Editing a minibinder against a Geomicrobium acetyltransferase

The target is a GNAT family acetyltransferase from Geomicrobium, and the sequence used here may represent only one domain of the protein. Its site consists of the exposed faces of two helices, a strand near the amino terminus, and the loops and strands around them. The binder is a 71-residue miniprotein that presents a beta sheet to this surface.

Target sequence: MFDYTVRAATVHDALQLSNLRQLVDKETDHLDREEGEQVLSEAQFREILIKDHEEENRYCVVAEHNQQLVGFARLQGSNLKRFQHHVEFGAAIQKSHWGKRLGTRLLQDCLSYADDHQLAKVTLRVQESNYKALQLYKNYDFVIEGTLNDDKRMPDGTLQHTVLMARFLT

Starting binder sequence: MRRRPRFLRRIEYRGRAAWEDEDGSIYVLYRTRAGQAYLARRRLTPRGWEFSQLEESPDLTEAAAEAVIRR

Structure prediction before any mutation:
Amino acid sequence: MFDYTVRAATVHDALQLSNLRQLVDKETDHLDREEGEQVLSEAQFREILIKDHEEENRYCVVAEHNQQLVGFARLQGSNLKRFQHHVEFGAAIQKSHWGKRLGTRLLQDCLSYADDHQLAKVTLRVQESNYKALQLYKNYDFVIEGTLNDDKRMPDGTLQHTVLMARFLT
Amino acid sequence: MRRRPRFLRRIEYRGRAAWEDEDGSIYVLYRTRAGQAYLARRRLTPRGWEFSQLEESPDLTEAAAEAVIRR
């Protein structure tokens, strides 16, 4: 609320984003990676941020509290011309900063960016059990396009379905 | 007066009601088909584009949104 800034990421955010991404992966089972899987170094994140700045169908936004990054979101698009209108949204927030509407603010920023750049389709993947996220996305005009059954194995060994949602510009 | 009065210009922003401020801010009233309405401020700063949600209500009108901006 008063202590948070939501802003576009810059290349100077690469180190903090590398650390934040690793932190959020170990804090929750709502994301895909276990601790230590597919780690992105500062250098790798810097390359991502450079490409985000260079390409209109890529975007990264951060949530900042007292000069520390506590959440981020990205729109990822394809280089292939037939798919350049279609981007995937993903977001993650440090657990100690949940319940402060940061997910909503990051989503709003990304959807505003998508509209500004005529990105006709925004997609996302969400665990079927994540009812709060499902309702949030429905409130922002996402509709369900399908379900990937038994898509992810949870730490307790059970399988979760992934819901595929999409929002269309018009 | 010690400083110039605040000047807001009503504009249309990609089909939405919006207001342009002297400091480079653009305030936009967004509506979703699902029935949400929210007022957002977008401004370019040295650290990048900043996004602030100022008000959210299903019944947020243009007049109410402008009143929020002028507070």

In the starting design, the binder's fifth strand pairs with the target's amino-terminal strand, with backbone hydrogen bonds from binder Trp49 and Phe51 to target Ala8 and Val6. Binder side chains from across the sheet meet the target helix that runs through Gln108, Ser112 and Asp116. The binder's turn between its third and fourth strands lies against target Asn139, Tyr140 and Asp141.

All structures and effects described here are computed, by comparing how well predicted interfaces rate, and none is measured. Each mutant is made from the working design, meaning the best design up to that point, and is compared with it. Every edit is in the binder.

Mutant 1. The edit is glutamate 50 to aspartate, in the fifth strand, and predicted binding is essentially unchanged. Glu50 rests against target Thr5, whereas the shorter Asp50 only grazes target Val6. Elsewhere, binder Arg33 picks up a hydrogen bond to target Thr170. Either the contact with Thr5 is worth little or the new bond makes up for it. The working design keeps Glu50.

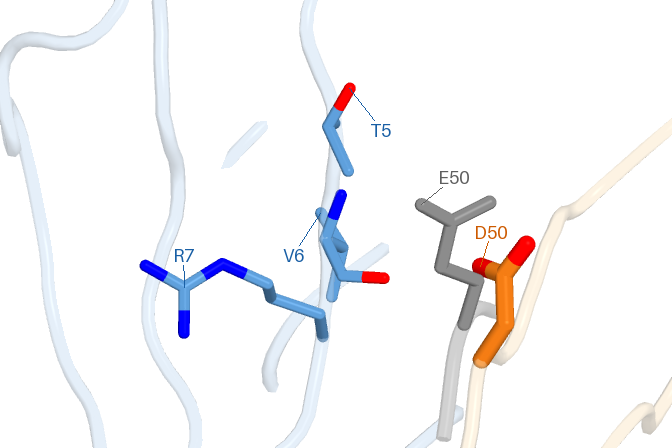
Glutamate 50 to aspartate, with the old side chain in gray, the new one in orange, and target Thr5, Val6 and Arg7 in blue. The close-ups each come from a single predicted structure, whose polar contacts are dashed; some don't hold up in repeat predictions, and the text doesn't count them.

Mutant 2. Changing arginine 14 to alanine, in a loop, has a neutral predicted effect. Arg14 lies against target Asp116 and hydrogen bonds to its backbone, while Ala14 makes no lasting contact with the target. An arginine beside an aspartate looks valuable, but this one appears dispensable, perhaps because a loop contact open to water gains little over being solvated. The edit is not carried forward.

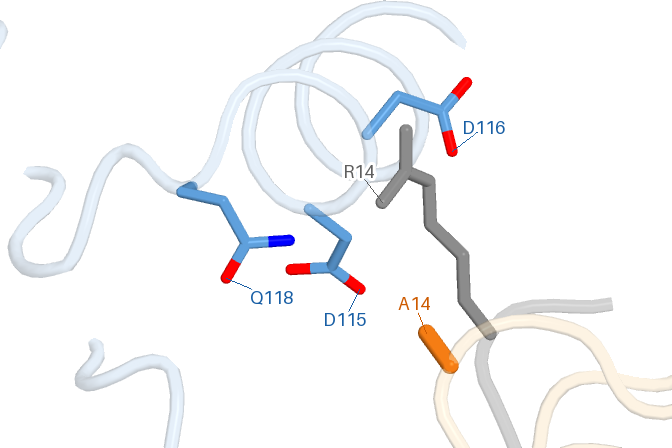
Arginine 14 to alanine, shown with target Asp115, Asp116 and Gln118.

Mutant 3. With glutamine 36 to glutamate, in the fourth strand, predicted binding stays about level. Both side chains lean on target Asn139. They have nearly the same size and shape, so the contact survives, and the added negative charge brings no evident benefit or penalty. Gln36 stays in the working design.

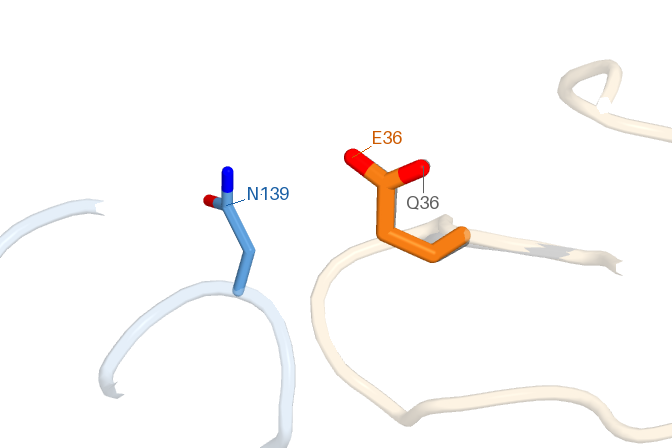
Glutamine 36 to glutamate, next to target Asn139.

Mutant 4. The loop edit arginine 14 to glutamate makes no appreciable difference to predicted binding. The packing against target Asp116 and the hydrogen bond to its backbone are lost, and Glu14 puts a negative charge near that acidic residue. Since both trimming the side chain and reversing its charge are tolerated, position 14 probably contributes little to the interface. The working design retains Arg14.

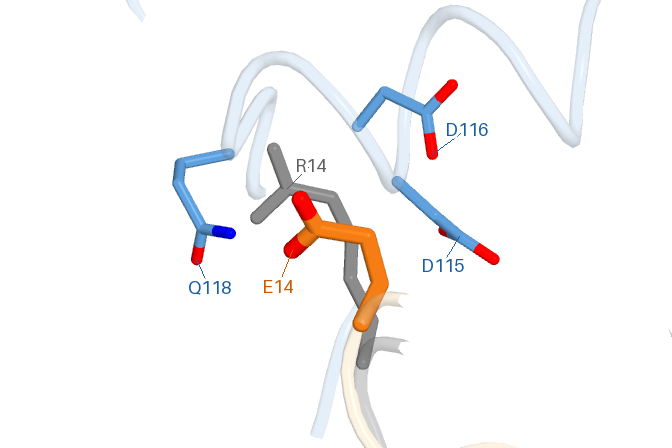
Arginine 14 to glutamate, alongside target Asp115, Asp116 and Gln118.

Mutant 5. The edit is tyrosine 38 to asparagine, in the fourth strand, and predicted binding is weaker. The ring of Tyr38 sits against target Gln108 and Tyr140, spanning the two helices of the site. With Asn38, the binder cannot be placed on the target with confidence, so there are no reliable new contacts to describe. A short polar side chain presumably cannot replace the broad surface of the ring. The edit is dropped.

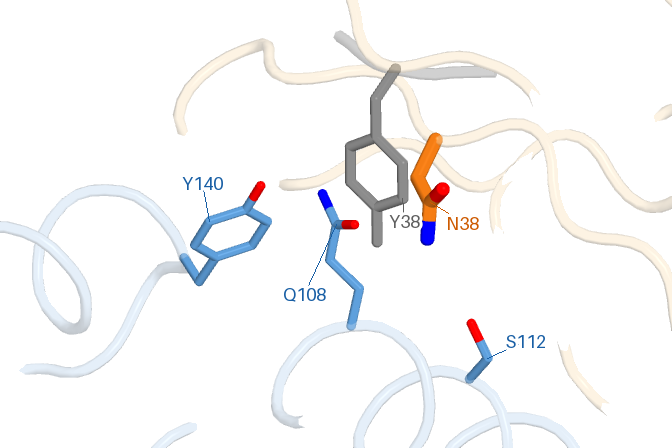
Tyrosine 38 to asparagine, with target Gln108, Ser112 and Tyr140.

Mutant 6. For threonine 32 to serine, in the third strand, the predicted effect is negligible. Thr32 hydrogen bonds to the backbone of target Asn139 and touches target Tyr140. Ser32 keeps the hydrogen bond but, lacking the methyl group, no longer packs against the ring, which binder Gln36 now contacts. This suggests that the small hydroxyl-bearing side chain matters more than the methyl. Thr32 remains.

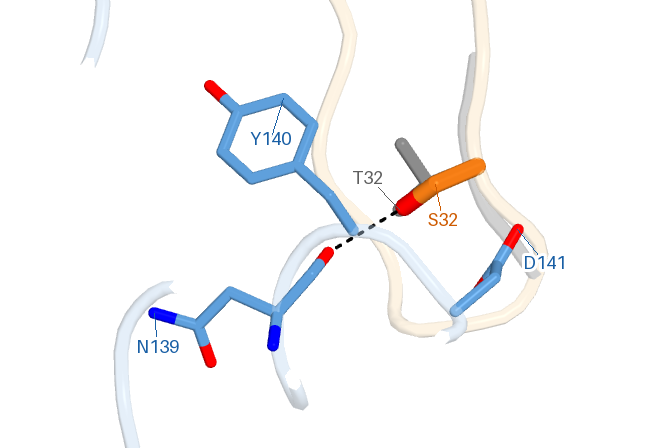
Threonine 32 to serine, beside target Asn139, Tyr140 and Asp141.

Mutant 7. Changing tryptophan 49 to glutamate, in the fifth strand, makes predicted binding stronger. Before and after, the residue's contact is a backbone hydrogen bond with target Ala8, part of the pairing between binder and target strands. The contacts therefore do not explain the gain. One possibility is that a polar side chain suits this position better than a large ring with no steady partner on the target. Glu49 enters the working design.

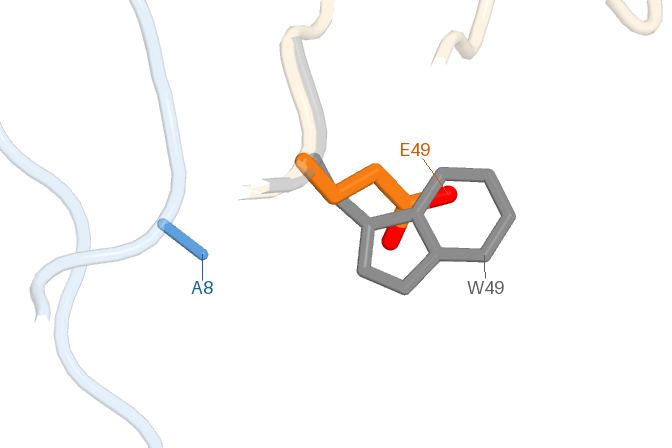
Tryptophan 49 to glutamate, opposite target Ala8.

Mutant 8. Threonine 32 to tyrosine, in the third strand, has a negative predicted effect. Tyr32 presses against target Leu111, Tyr140 and Asp141, but gives up the hydrogen bond to the backbone of target Asn139. Binder Tyr38 gains a hydrogen bond to the backbone of target Gln108, while binder Arg33 loses its bond to the backbone of target Phe168 and binder Gln53 stops packing on Gln108. The bulky ring seems to shift its neighbours, and its extra packing does not repay the losses. The working design keeps Thr32.

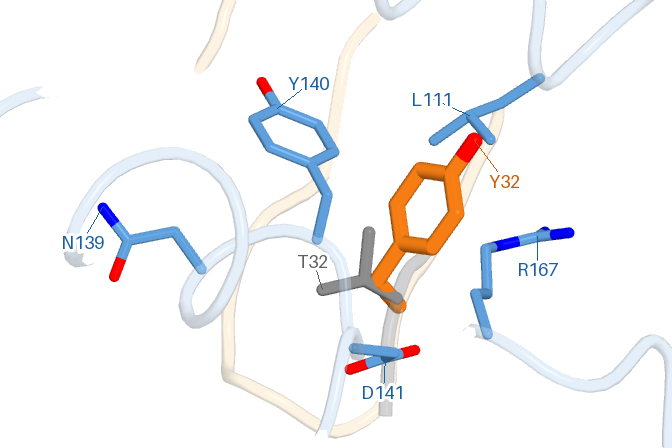
Threonine 32 to tyrosine, among target Leu111, Asn139, Tyr140, Asp141 and Arg167.

Mutant 9. The edit is serine 25 to alanine, in the third strand, and the predicted effect is positive. Neither side chain is in steady contact with the target, so the interface offers no explanation. Removing the hydroxyl may act indirectly, through the binder's own fold. Ala25 is carried forward along with Glu49.

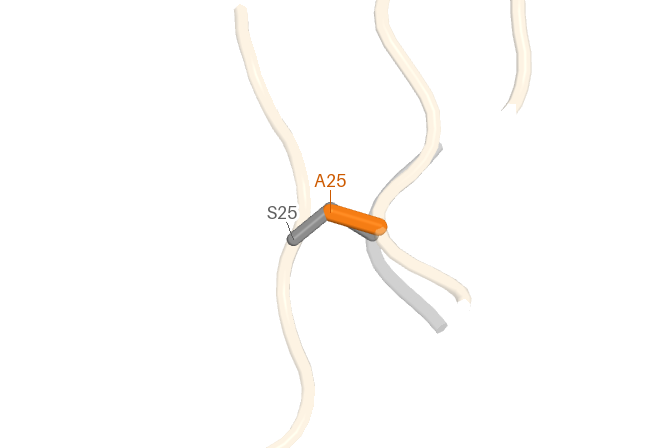
Serine 25 to alanine, with no target residue near enough to be drawn.

Mutant 10. Threonine 32 to tyrosine is now made on the design carrying Ala25, and predicted binding is much weaker. As before, the ring trades the hydrogen bond to the backbone of target Asn139 for packing on target Leu111, Tyr140 and Asp141, and binder Tyr38 bonds to the backbone of target Gln108. This time the binder also loses the salt bridge from Arg14 to target Asp116, the hydrogen bond from Tyr30 to target Ser112, and the packing of Arg33 on target Asp141. A penalty in both backgrounds suggests that tyrosine is too large here for the sheet to sit as it did. The edit is discarded.

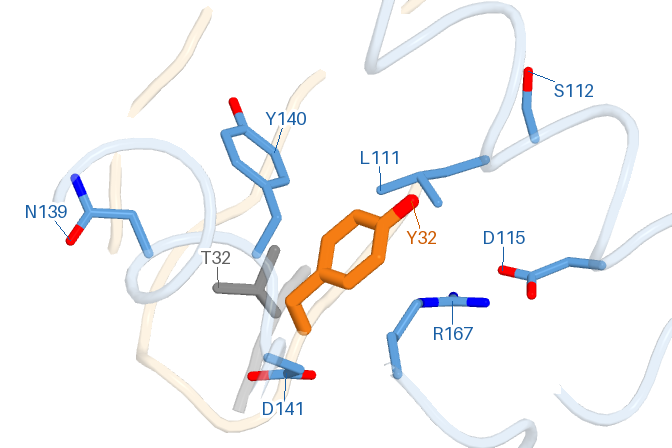
Threonine 32 to tyrosine, with nearby target residues including Leu111, Ser112, Asn139, Tyr140 and Asp141.

Mutant 11. With glutamine 53 to isoleucine, in the fifth strand, predicted binding becomes stronger. Gln53 touches and hydrogen bonds to target Gln108. Ile53 cannot make that bond, but it packs against both Gln108 and target Arg105. Long polar side chains have nonpolar stems that an isoleucine can lie against, and its branched shape also suits a strand, so either feature could help. Elsewhere, binder Gln36 reaches target Tyr140, and binder Arg42 gains hydrogen bonds to target Tyr59 and the backbone of target Asp109. The binder loses the salt bridge from Arg14 to target Asp116 and the hydrogen bond from Glu56 to Tyr140. Ile53 joins the working design.

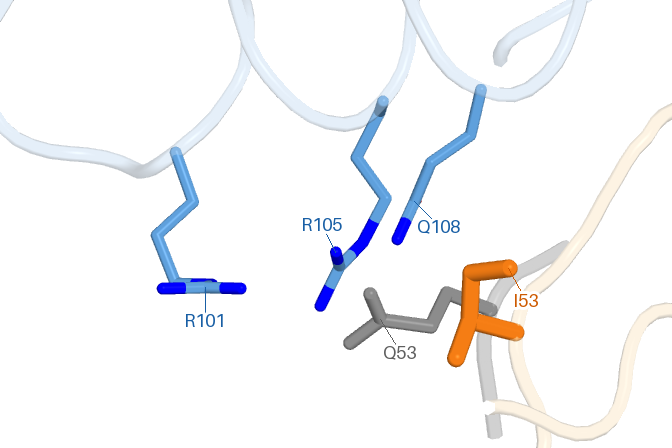
Glutamine 53 to isoleucine, facing target Arg101, Arg105 and Gln108.

Mutant 12. The predicted effect of valine 28 to alanine, in the third strand, is positive. Position 28 has no persistent target contact with either side chain, but binder Tyr38, on the next strand, gains a hydrogen bond to target Ser112. The smaller residue may let the sheet or its side chains settle more favorably against the helix, although that link is an inference. The working design takes on Ala28.

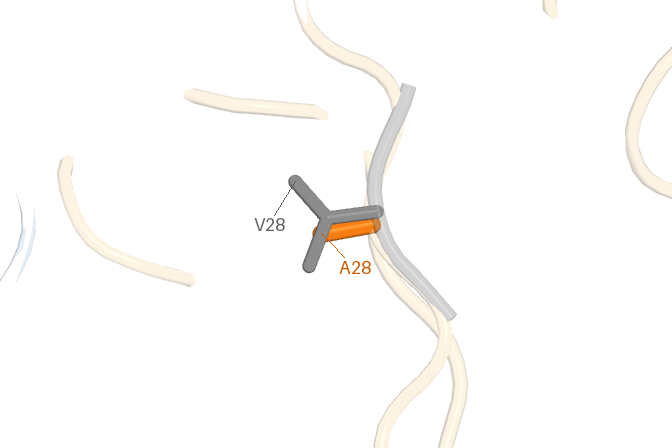
Valine 28 to alanine, at a position with no target residue close enough to show.

Mutant 13. The edit is phenylalanine 51 to tyrosine, in the fifth strand, and predicted binding is far weaker. Phe51 makes a backbone hydrogen bond with target Val6 and nestles among Val6, Gln108, Asp109 and Ser112. Tyr51 instead lies against target Asp109, Ser112, Tyr113 and Asp116, hydrogen bonding to Asp116, and the pairing with Val6 is gone. Binder Arg42 also loses its bonds to target Tyr59 and Asp109, including a salt bridge. New contacts from binder Thr32 to target Asp141, and from binder Arg47 to target Thr10 and His53, do not compensate. The likely reading is that the added hydroxyl does not fit where the phenyl ring sits, so the ring moves and disturbs the strand pairing. Phe51 is kept.

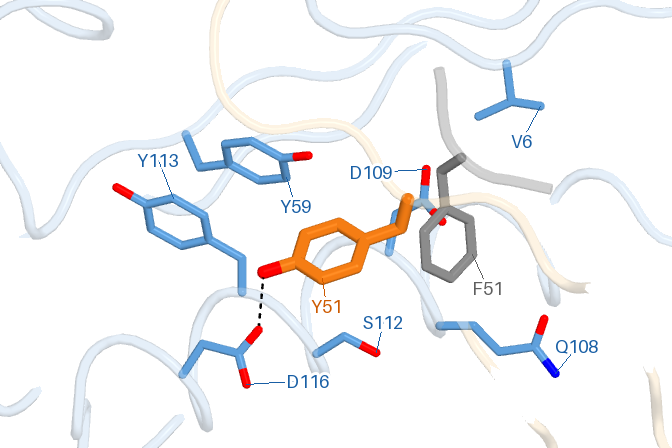
Phenylalanine 51 to tyrosine, with target Val6, Tyr59, Gln108, Asp109, Ser112, Tyr113 and Asp116.

Mutant 14. Glutamate 56 to leucine, in the fifth strand, has a strongly negative predicted effect. Glu56 forms salt bridges with target Arg101 and Arg105 and a hydrogen bond with target Gln108. Leu56 can make none of these and merely brushes target Tyr140. Binder Ile53 also loses its packing on Arg105, and binder Gln36 its packing on Tyr140. This basic patch appears to need an acidic partner, which may also hold Arg105 where Ile53 can reach it. The edit is not adopted.

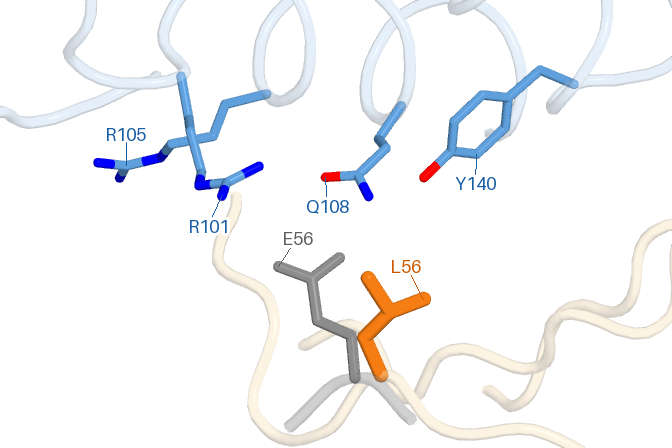
Glutamate 56 to leucine, near target Arg101, Arg105, Gln108 and Tyr140.

Mutant 15. When the edit is tyrosine 38 to glutamate, in the fourth strand, predicted binding is much weaker. In the working design, Tyr38 packs against target Gln108 and Tyr140 and hydrogen bonds to target Ser112. With Glu38, the prediction settles on no trustworthy arrangement of the complex. Asparagine and glutamate both remove the ring and both weaken predicted binding, which points to aromatic bulk as the useful feature. Tyr38 stays.

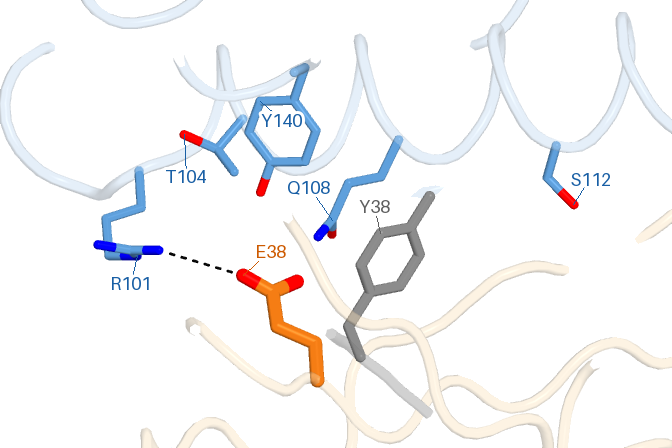
Tyrosine 38 to glutamate, with target Arg101, Thr104, Gln108, Ser112 and Tyr140.

Mutant 16. For threonine 32 to aspartate, in the third strand, the predicted effect is large and negative. Thr32 offers a hydroxyl to the backbone of target Asn139 and rests on target Tyr140, whereas the mutant's placement is too uncertain to assign contacts. A carboxylate cannot donate a hydrogen bond as a hydroxyl can, and it would sit near the negative charge of target Asp141. Together with the serine and tyrosine results, this suggests that the position needs a small, neutral hydrogen bond donor. Thr32 is retained.

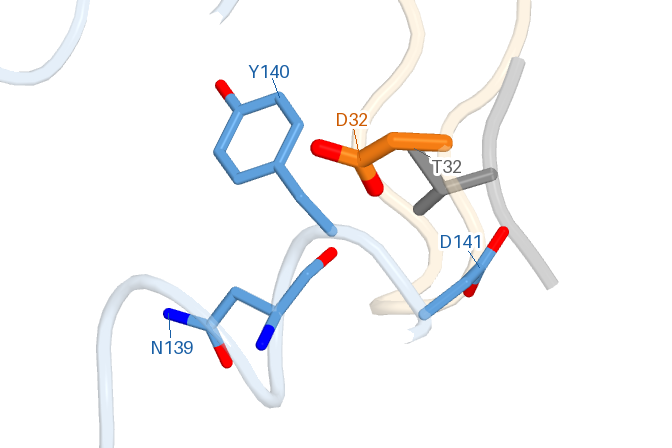
Threonine 32 to aspartate, overlaid on the working design's pose, with target Asn139, Tyr140 and Asp141.

The best design overall is mutant 12, which carries tryptophan 49 to glutamate, serine 25 to alanine, glutamine 53 to isoleucine and valine 28 to alanine. Its predicted binding is much stronger than that of the starting design, and its interface is modelled with confidence.

Final binder sequence: MRRRPRFLRRIEYRGRAAWEDEDGAIYALYRTRAGQAYLARRRLTPRGEEFSILEESPDLTEAAAEAVIRR

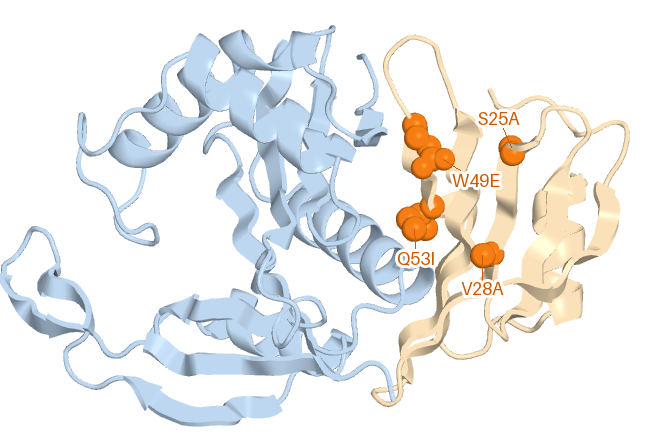
The whole final complex, with the target in pale blue, the binder in pale orange, and side chains that differ from the start as orange spheres.

Against this target, the predictions favor a binder sheet that pairs its edge with target Val6 and Ala8 and lays a few well-fitted side chains across the helices. Binder positions 32, 38, 51 and 56 appear to carry the interface. Position 32 does best with threonine or serine bonded to the backbone of target Asn139, and position 38 with a tyrosine ring between target Gln108 and Tyr140. Position 51 favors phenylalanine beside target Val6, and position 56 a glutamate facing target Arg101 and Arg105.

The predictions also favor isoleucine at binder position 53, against target Arg105 and Gln108. They prefer glutamate at 49 and alanine at 25 and 28, although none of these side chains makes a steady target contact. Binder positions 14, 36 and 50 tolerate the edits tried. The changes they advise against are a bulky or acidic residue at 32, a smaller polar residue in place of the ring at 38, an added hydroxyl on the ring at 51, and a nonpolar replacement for the acid at 56.